# Shaping a minibinder against a Kushneria LprI-domain protein

The chemical problem at this site is that greasy and charged groups sit side by side. The target, a lysozyme inhibitor LprI N-terminal domain-containing protein from Kushneria, presents a mostly helical surface where leucines and aromatic rings lie among arginines and other polar residues. A binder has to cover nonpolar surface while compensating any charges it deprives of water. All structures and binding effects here are computed, and none is measured.

Target sequence: MKRSLWLLLLSLPATPAPAGDIHELLCTTESGFAERMARDRDARIPLAEELENADEMARRMLRTLEGADEQRYSEADRATLTDRPLAWYSRKYRLVMRLIYTNPEYTGATPGHIAQLYLEQCLAHYRD

Starting minibinder, 92 residues: KIEKLKKALNSKEFKDNPADKKKMVKLIYLASKNYSEEEKENFYLPILNYMITNFGSKLAGHFLWYLDDEEEIEALDDDFDDEEIEEILEEE

Modelled complex:
């Protein structure tokens, strides 16, 4: 174990690794939520029951952001997302659930396609 | 209010500037800023459905992430006077 740790230290790049983008963490995590919503739809979980999960998804998102590696993600960057209220996240997730369940552009899309679409659009939003 | 926003989305000004999503985000924010959470959700969903149907999911996606984030909305490129936006939303 100590020899393996020493080898890892010797193999580190000469330049510092670039800081992580907190929005990649947000978008990746939320794309997983969107995939679960679509799987629940395909499993015929009623929308009213699915909507009850939105607050917990919001709390899970906030826990993920608060637990994010401080060496990769600065406190200032994390704060831009953790300072948003729980209601902002949970309303967003209820809207996404309602779109996935009821909008004709999404009701025929597989969970994997929905996750990919969410991820691409989420990342595109934060790049712009 | 929803019908007024649909008219704005189909206006020549918006159609001539399809990347002017920031103006529309600001209009929707101002129209709903005093709503309860339930009122906001019921206001936003028909608008998002309309955007997806008529302009594609990319526009609706950008809007989804801006909704009700006052700091992010105020940081948008603000060629609009807030007073001008309120005049557009005003109904007689």
């Amino acid at each position: 174990m100590k020899r393996s740790l020493w080898l890892l230290l010797l193999s580190l790049p000469a330049t510092p690794a670039p800081a992580g983008d907190i929005h990649e963490l947000l978008c990746t995590t939320e794309s997983g939520f969107a995939e679960r919503m679509a799987r629940d739809r395909d499993a015929r979980i009623p929308l009213a029951e699915e909507l009850e999960n939105a607050d917990e998804m919001a709390r899970r998102m906030l826990r993920t952001l608060e637990g994010a590696d401080e060496q990769r993600y600065s406190e200032a960057d994390r704060a831009t997302l953790t300072d948003r209220p729980l209601a902002w996240y949970s309303r967003k997730y209820r809207l996404v659930m309602r779109l996935i369940y009821t909008n004709p552009e999404y009701t025929g899309a597989t969970p994997g396609h929905i996750a990919q679409l969410y991820l691409e659009q989420c990342l595109a939003h934060y790049r712009d | 209010k929803i019908e007024k926003l649909k008219k704005a989305l189909n206006s020549k000004e918006f159609k001539d500037n399809p990347a002017d999503k920031k103006k529309m985000v600001k209009l929707i924010y101002l129209a709903s800023k005093n709503y309860s959470e339930e009122e906001k959700e019921n206001f936003y969903l028909p608008i998002l459905n309309y955007m997806i149907t008529n302009f594609g999911s990319k526009l609706a996606g950008h809007f989804l992430w801006y909704l009700d984030d006052e700091e992010e909305i105020e940081a948008l490129d603000d060629d609009f006077d807030d007073e001008e936006i309120e005049e557009i939303l005003e109904e007689e």

Each variant is built from and compared with the best design so far, called the template. Substitutions are always in the binder.

## The leucine patch and its edges

Predicted affinity for the target after I52F: reduced. Ile52, on binder helix 4, rests against target Asn103, Glu105 and Tyr106. Phenylalanine trades the Glu105 contact for target Leu99. Reaching a leucine sounds useful, but the rigid ring may be too bulky for this partly polar edge. Ile52 stays.

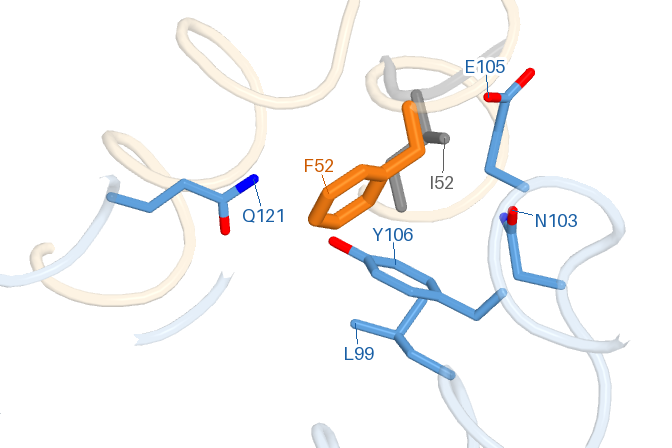
I52F near target Leu99, Asn103, Glu105 and Tyr106, with the old side chain gray, the new one orange and target residues blue. In every panel, a dashed line is a polar contact in that particular model; a bond that most other predictions lack is treated as absent in the text.

Here's the takeaway for L48W with Y66H: predicted binding deteriorates sharply. In the template, Leu48 covers target Leu95 and Leu99, while Tyr66 on binder helix 5 leans on target His125. The variant cannot be placed reliably, leaving no new contacts to interpret. Crowding by tryptophan is plausible, although the histidine could also contribute.

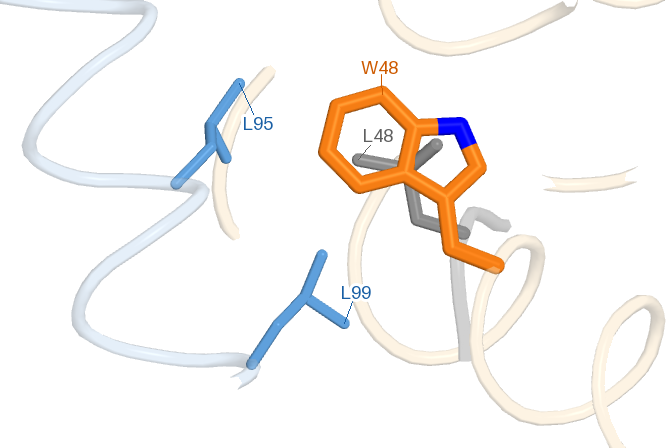
L48W beside target Leu95 and Leu99.

The computed binding change for L64W is a decrease. Leu64, on binder helix 5, meets target Lys92, Leu95 and Val96. Tryptophan keeps these and adds Leu99, but binder His62 loses its hydrogen bond and packing with target His125. The larger ring may gain its contact by displacing the helix.

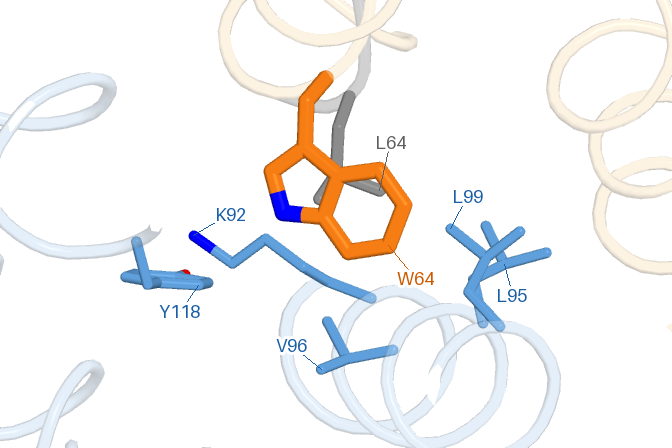
L64W among target Lys92, Leu95, Val96 and Leu99.

Expected affinity after L45G: greatly reduced. Leu45, on binder helix 4, lies across target Leu95, Arg98 and Leu99, and the glycine variant has no dependable bound arrangement. Glycine removes the side chain and tends to destabilize helices, so either effect could be responsible.

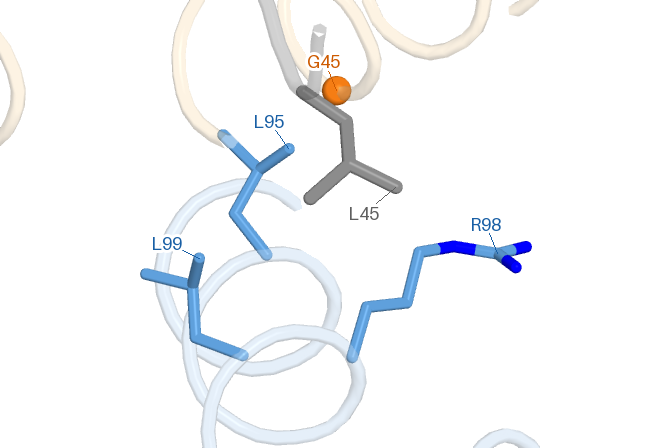
L45G opposite target Leu95, Arg98 and Leu99.

The takeaway for L48R is that modelled binding deteriorates badly. Again the placement is too uncertain to read. Arginine would bring a charge against target Leu95 and Leu99, where burial is probably costly. Together with the tryptophan variant, this suggests that binder position 48 suits a moderately sized hydrophobic residue.

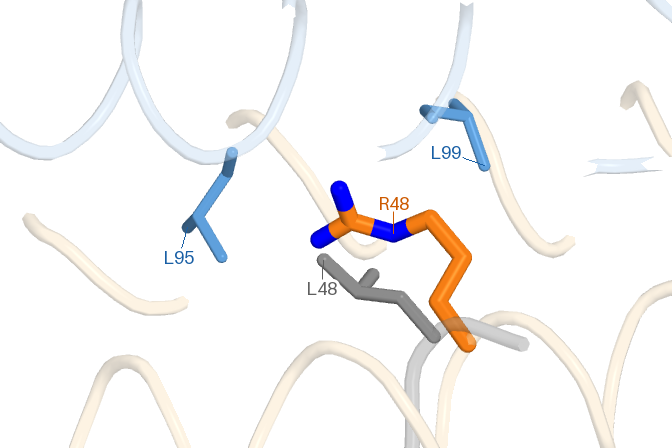
L48R with target Leu95 and Leu99.

For L45F with S57V, the predicted change in binding is an increase. Binder Phe45 covers target Leu95, Arg98 and Leu99 as leucine does, with a broader surface. On binder helix 5, Val57 exchanges serine's hydrogen bond to target Gln121 for packing against Tyr106 and Leu117.

Binder Asn49 and Thr53 also gain hydrogen bonds to target Asn103, while those to target Arg98 and His125 from binder Asn42 and His62 disappear. Better nonpolar coverage may explain the gain, but neither substitution can claim it alone. Both enter the template.

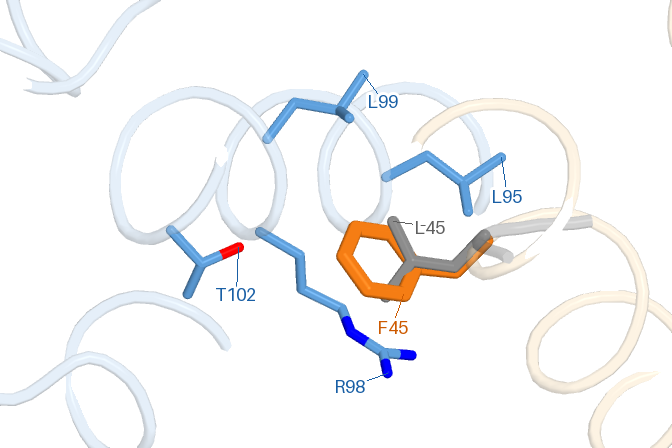
L45F against target Leu95, Arg98, Leu99 and Thr102.

## The arginine rim

Predicted affinity after E41K with K58N: much reduced. Glu41, on binder helix 4, forms salt bridges with target Arg94 and Arg98, whereas binder Lys58 only grazes target Gln121. No trustworthy complex emerges for the variant. Charge reversal beside the arginines is the likelier cause, though it is not tested separately.

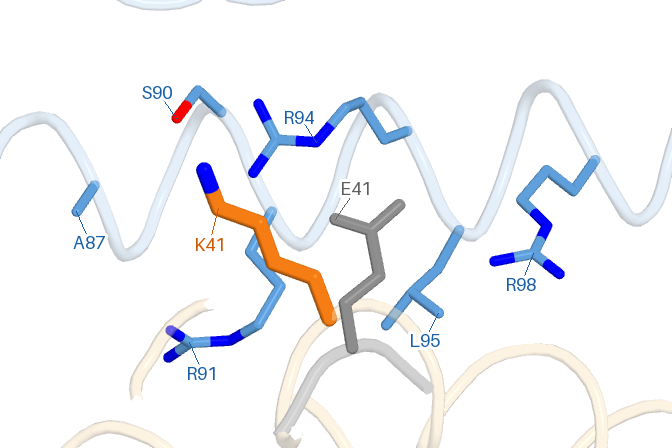
E41K near target Arg91, Arg94 and Arg98, with the variant superimposed on the earlier design's pose.

Here's the takeaway for E72L: computed binding deteriorates. Glu72, on binder helix 6, pairs with target Arg84 and hydrogen-bonds to His125. Leucine can do neither and finds no lasting contact, which probably accounts for the loss. The template keeps Glu72.

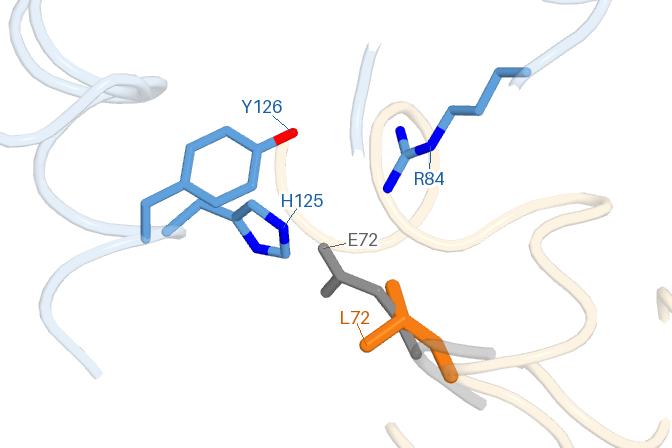
E72L near target Arg84, His125 and Tyr126.

## Helices 5 and 6 and their connecting loop

The modelled binding change for W65Q is an increase. Binder Trp65 lies against target Tyr118, Gln121, Cys122, His125 and Tyr126. Glutamine still touches Gln121, Cys122 and His125, and forms hydrogen bonds to target Lys92 and Tyr118. Binder Asn42 and His62 recover their hydrogen bonds, while the recently gained ones to target Asn103 lapse.

A slimmer, polar side chain may fit these surroundings better than an indole, despite the aromatic neighbors. Gln65 is carried forward.

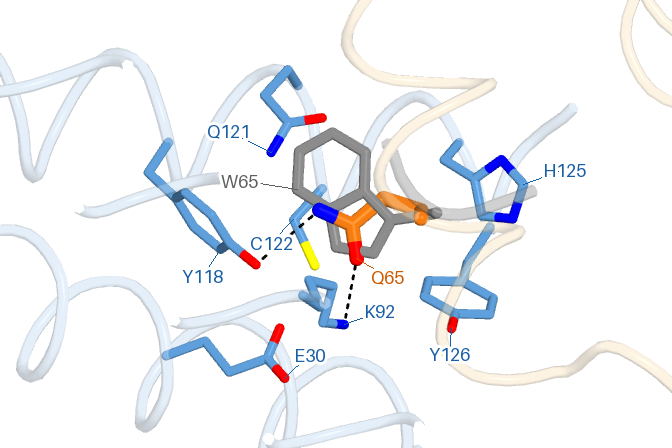
W65Q among target Lys92, Tyr118, Gln121, Cys122 and His125.

Expected affinity after V57S: essentially unchanged. In this template binder Val57 only brushes target Tyr106, and serine does likewise. That hints that Phe45 matters more in the earlier pair, but valine's contacts have since shifted, so the test is imperfect. Val57 remains.

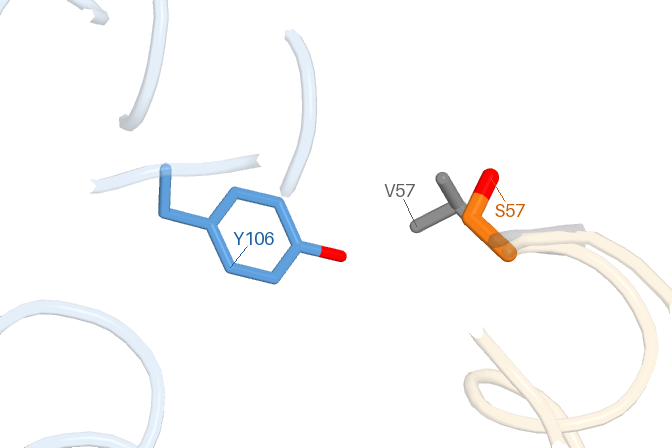
V57S beside target Tyr106.

The takeaway for E70S is that predicted binding weakens. Glu70, on binder helix 6, rests on target Trp88 and forms a salt bridge with Arg91. Serine maintains no contact, presumably because it lacks both the reach and the charge. Binder Lys21 also loses its salt bridge to target Asp128.

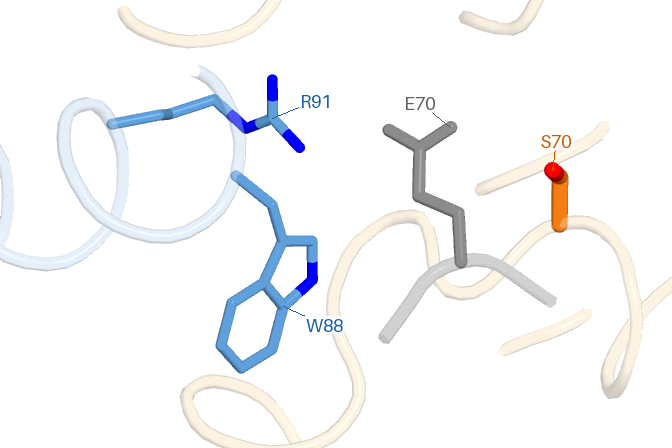
E70S near target Trp88 and Arg91.

For H62N, the computed change in binding is negligible. Binder His62 packs against and hydrogen-bonds to target His125 and Asp128. Asparagine retains only the bond to His125, suggesting that the ring's other contacts add little overall. The template keeps histidine.

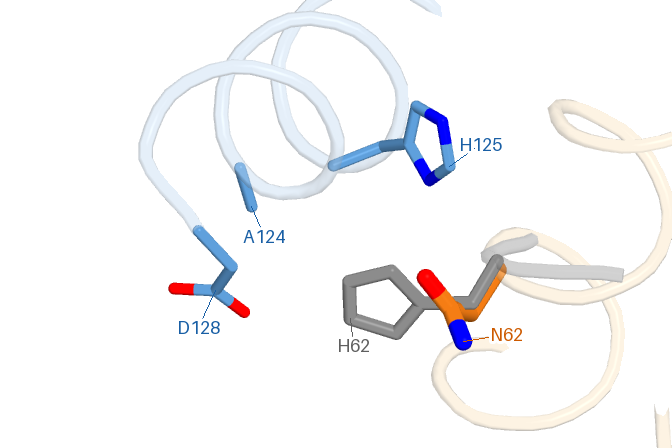
H62N beside target Ala124, His125 and Asp128.

Modelled affinity after D69Q: about the same. Asp69, in the binder loop, forms a salt bridge with target Arg84. Glutamine gives up the charge pairing but still touches Arg84, reaches target Tyr126 and hydrogen-bonds to His125. These gains may offset the loss. Asp69 stays.

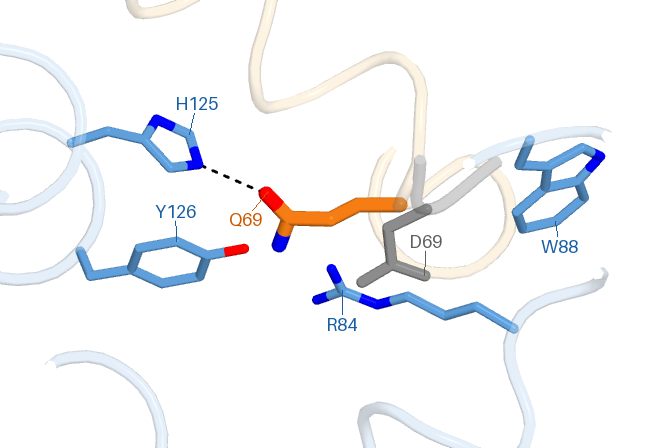
D69Q near target Arg84, His125 and Tyr126.

## Along helix 4 and across to the loop

Here's the takeaway for Y44E: predicted binding deteriorates. Binder Tyr44 lies against target Arg91 and Leu95. Glutamate makes a salt bridge with Arg91 and still touches Leu95, but binder Leu67 loses its backbone hydrogen bond to that arginine. The new charge pair apparently cannot replace a broad ring at this partly nonpolar spot.

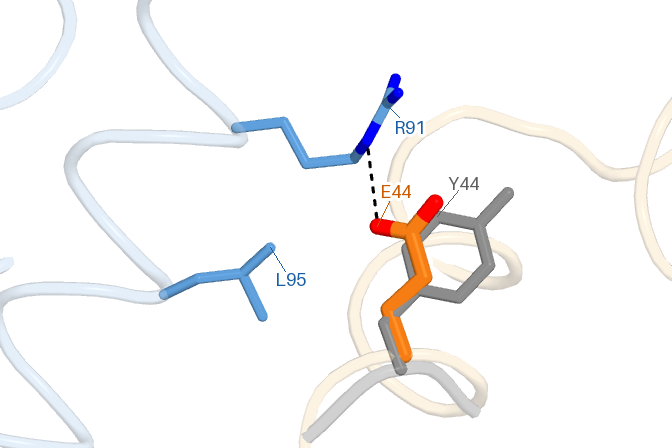
Y44E against target Arg91 and Leu95.

The expected binding change for Y44M with D68K is a decrease. Binder Met44 keeps target Leu95 but loses Arg91. In the current template, binder Asp68 forms salt bridges with target Arg84 and Lys92 and nestles against Trp88 and Tyr89. Lysine forfeits those bridges and puts a positive charge near Arg84. Either substitution could hurt, and neither is kept.

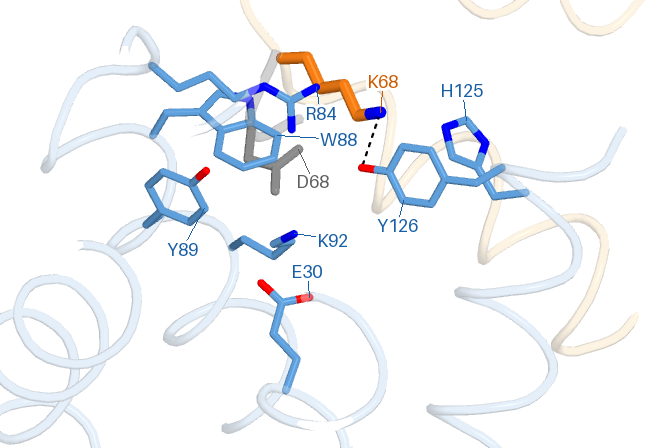
D68K among target Glu30, Arg84, Trp88, Tyr89 and Lys92.

Predicted affinity after I52A: improved. Binder Ile52 now contacts target Leu99, Asn103 and Glu105, whereas alanine hardly reaches the surface. Its neighbors benefit: binder Asn49 and Thr53 regain hydrogen bonds to target Asn103, and binder Val57 returns to target Tyr106, although some polar contacts elsewhere are lost.

A small side chain may let this end of helix 4 settle more comfortably, which also fits the poorer result with phenylalanine. Ala52 joins the template.

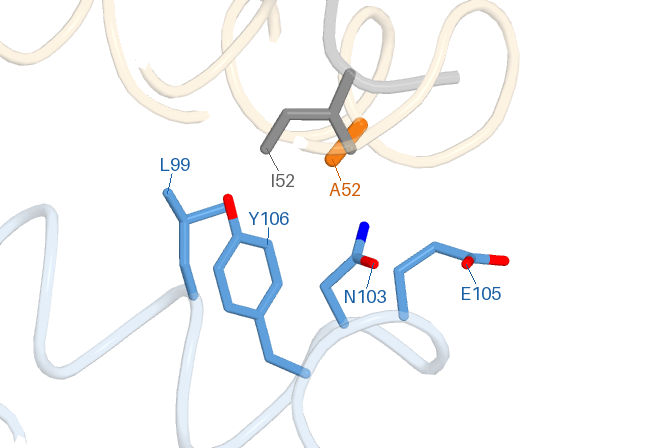
I52A near target Leu99, Asn103, Glu105 and Tyr106.

## Around target Trp88 and Lys92

The takeaway for N49D with D68L is a steep fall in computed binding. Binder Asp49 preserves asparagine's hydrogen bonds to target Asn103. Binder Leu68 touches target Trp88, Arg91 and Lys92 and makes a backbone hydrogen bond to Trp88, but the salt bridges to Arg84 and Lys92 vanish. Their loss is the obvious suspect, though the new charge at position 49 may matter too.

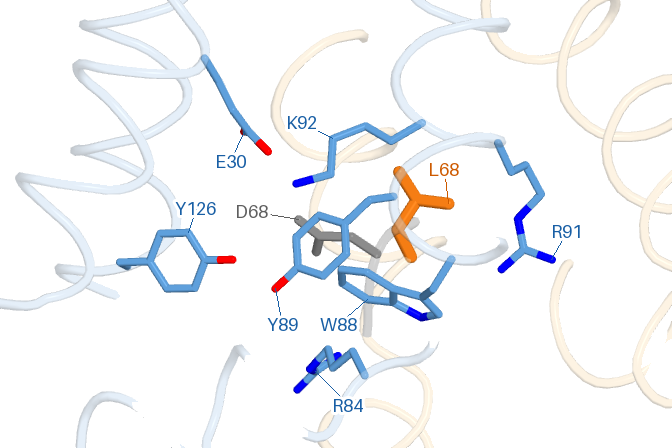
D68L among target Arg84, Trp88, Arg91 and Lys92.

For E37D with D68L, the predicted change in binding is a large decrease. On binder helix 4, the shorter Asp37 retains the salt bridge to target Arg91 but loses contact with Ala87. Leu68 again lacks aspartate's bridges, and binder Tyr44 and Phe45 lose contact with target Arg91 and Leu95, respectively. The disturbance seems to spread beyond the substituted positions.

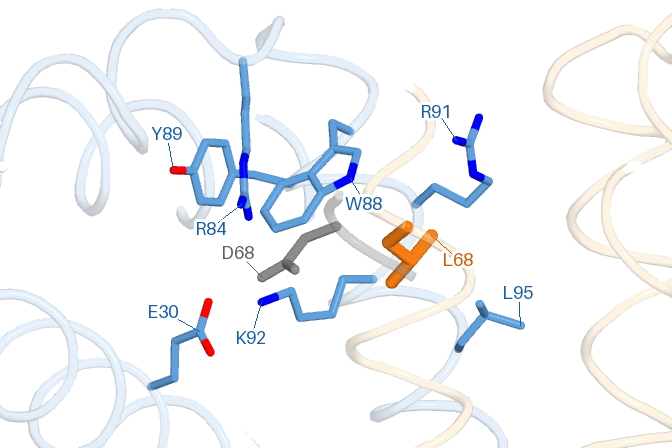
D68L with target Arg84, Trp88, Tyr89, Lys92 and Leu95.

Modelled affinity after Y66N with D68L: greatly reduced. Binder Asn66 keeps tyrosine's contact with target His125 and adds a hydrogen bond, while Leu68 makes the same exchange as before. Binder Leu48 also slips off target Leu99. The repeated large losses point to D68L, although it is never tested alone. None of these pairs is retained.

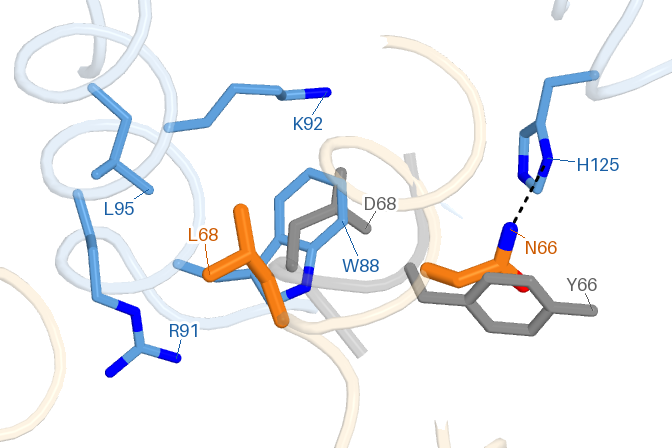
D68L and Y66N near target Trp88, Arg91, Lys92 and His125, with the old binder superimposed on the new pose.

## The whole interface

The best design carries L45F, I52A, S57V and W65Q. It is predicted to bind far better than the starting design, and its interface is modelled with confidence.

Final sequence: KIEKLKKALNSKEFKDNPADKKKMVKLIYLASKNYSEEEKENFYFPILNYMATNFGVKLAGHFLQYLDDEEEIEALDDDFDDEEIEEILEEE

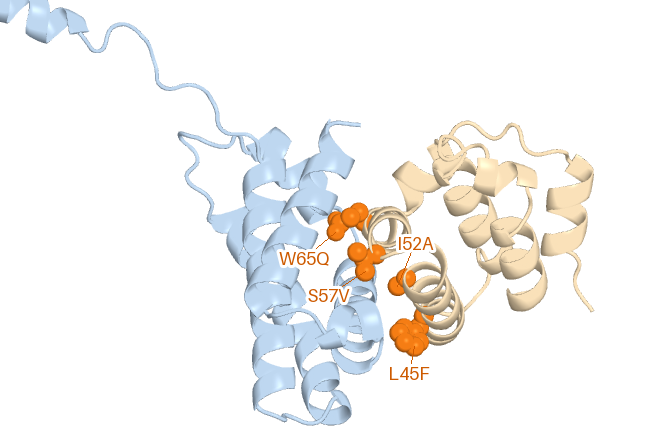
The final complex, with the target pale blue, the binder pale orange and side chains that differ from the start as orange spheres.

The predictions favor a hydrophobic center, with binder Tyr44, Phe45, Leu48 and Leu64 covering the patch formed by target Leu95, Val96 and Leu99. Around it they favor acidic residues: binder Glu41 facing target Arg94 and Arg98, Asp68 facing target Arg84 and Lys92, Glu70 facing target Arg91, and Glu72 near target His125. At the edges, they prefer a small residue at binder position 52 and glutamine over tryptophan at 65, though Gln65's hydrogen bonds do not persist in the final model. Binder positions 57, 62 and 69 tolerate the polar alternatives tried.

The predictions disfavor extra bulk at binder positions 52 and 64, glycine at 45, arginine at 48 and glutamate at 44, as well as loss of the acids at 70 and 72. Paired substitutions also warn, less directly, against tryptophan at 48, lysine at 41 and replacing the aspartate at 68.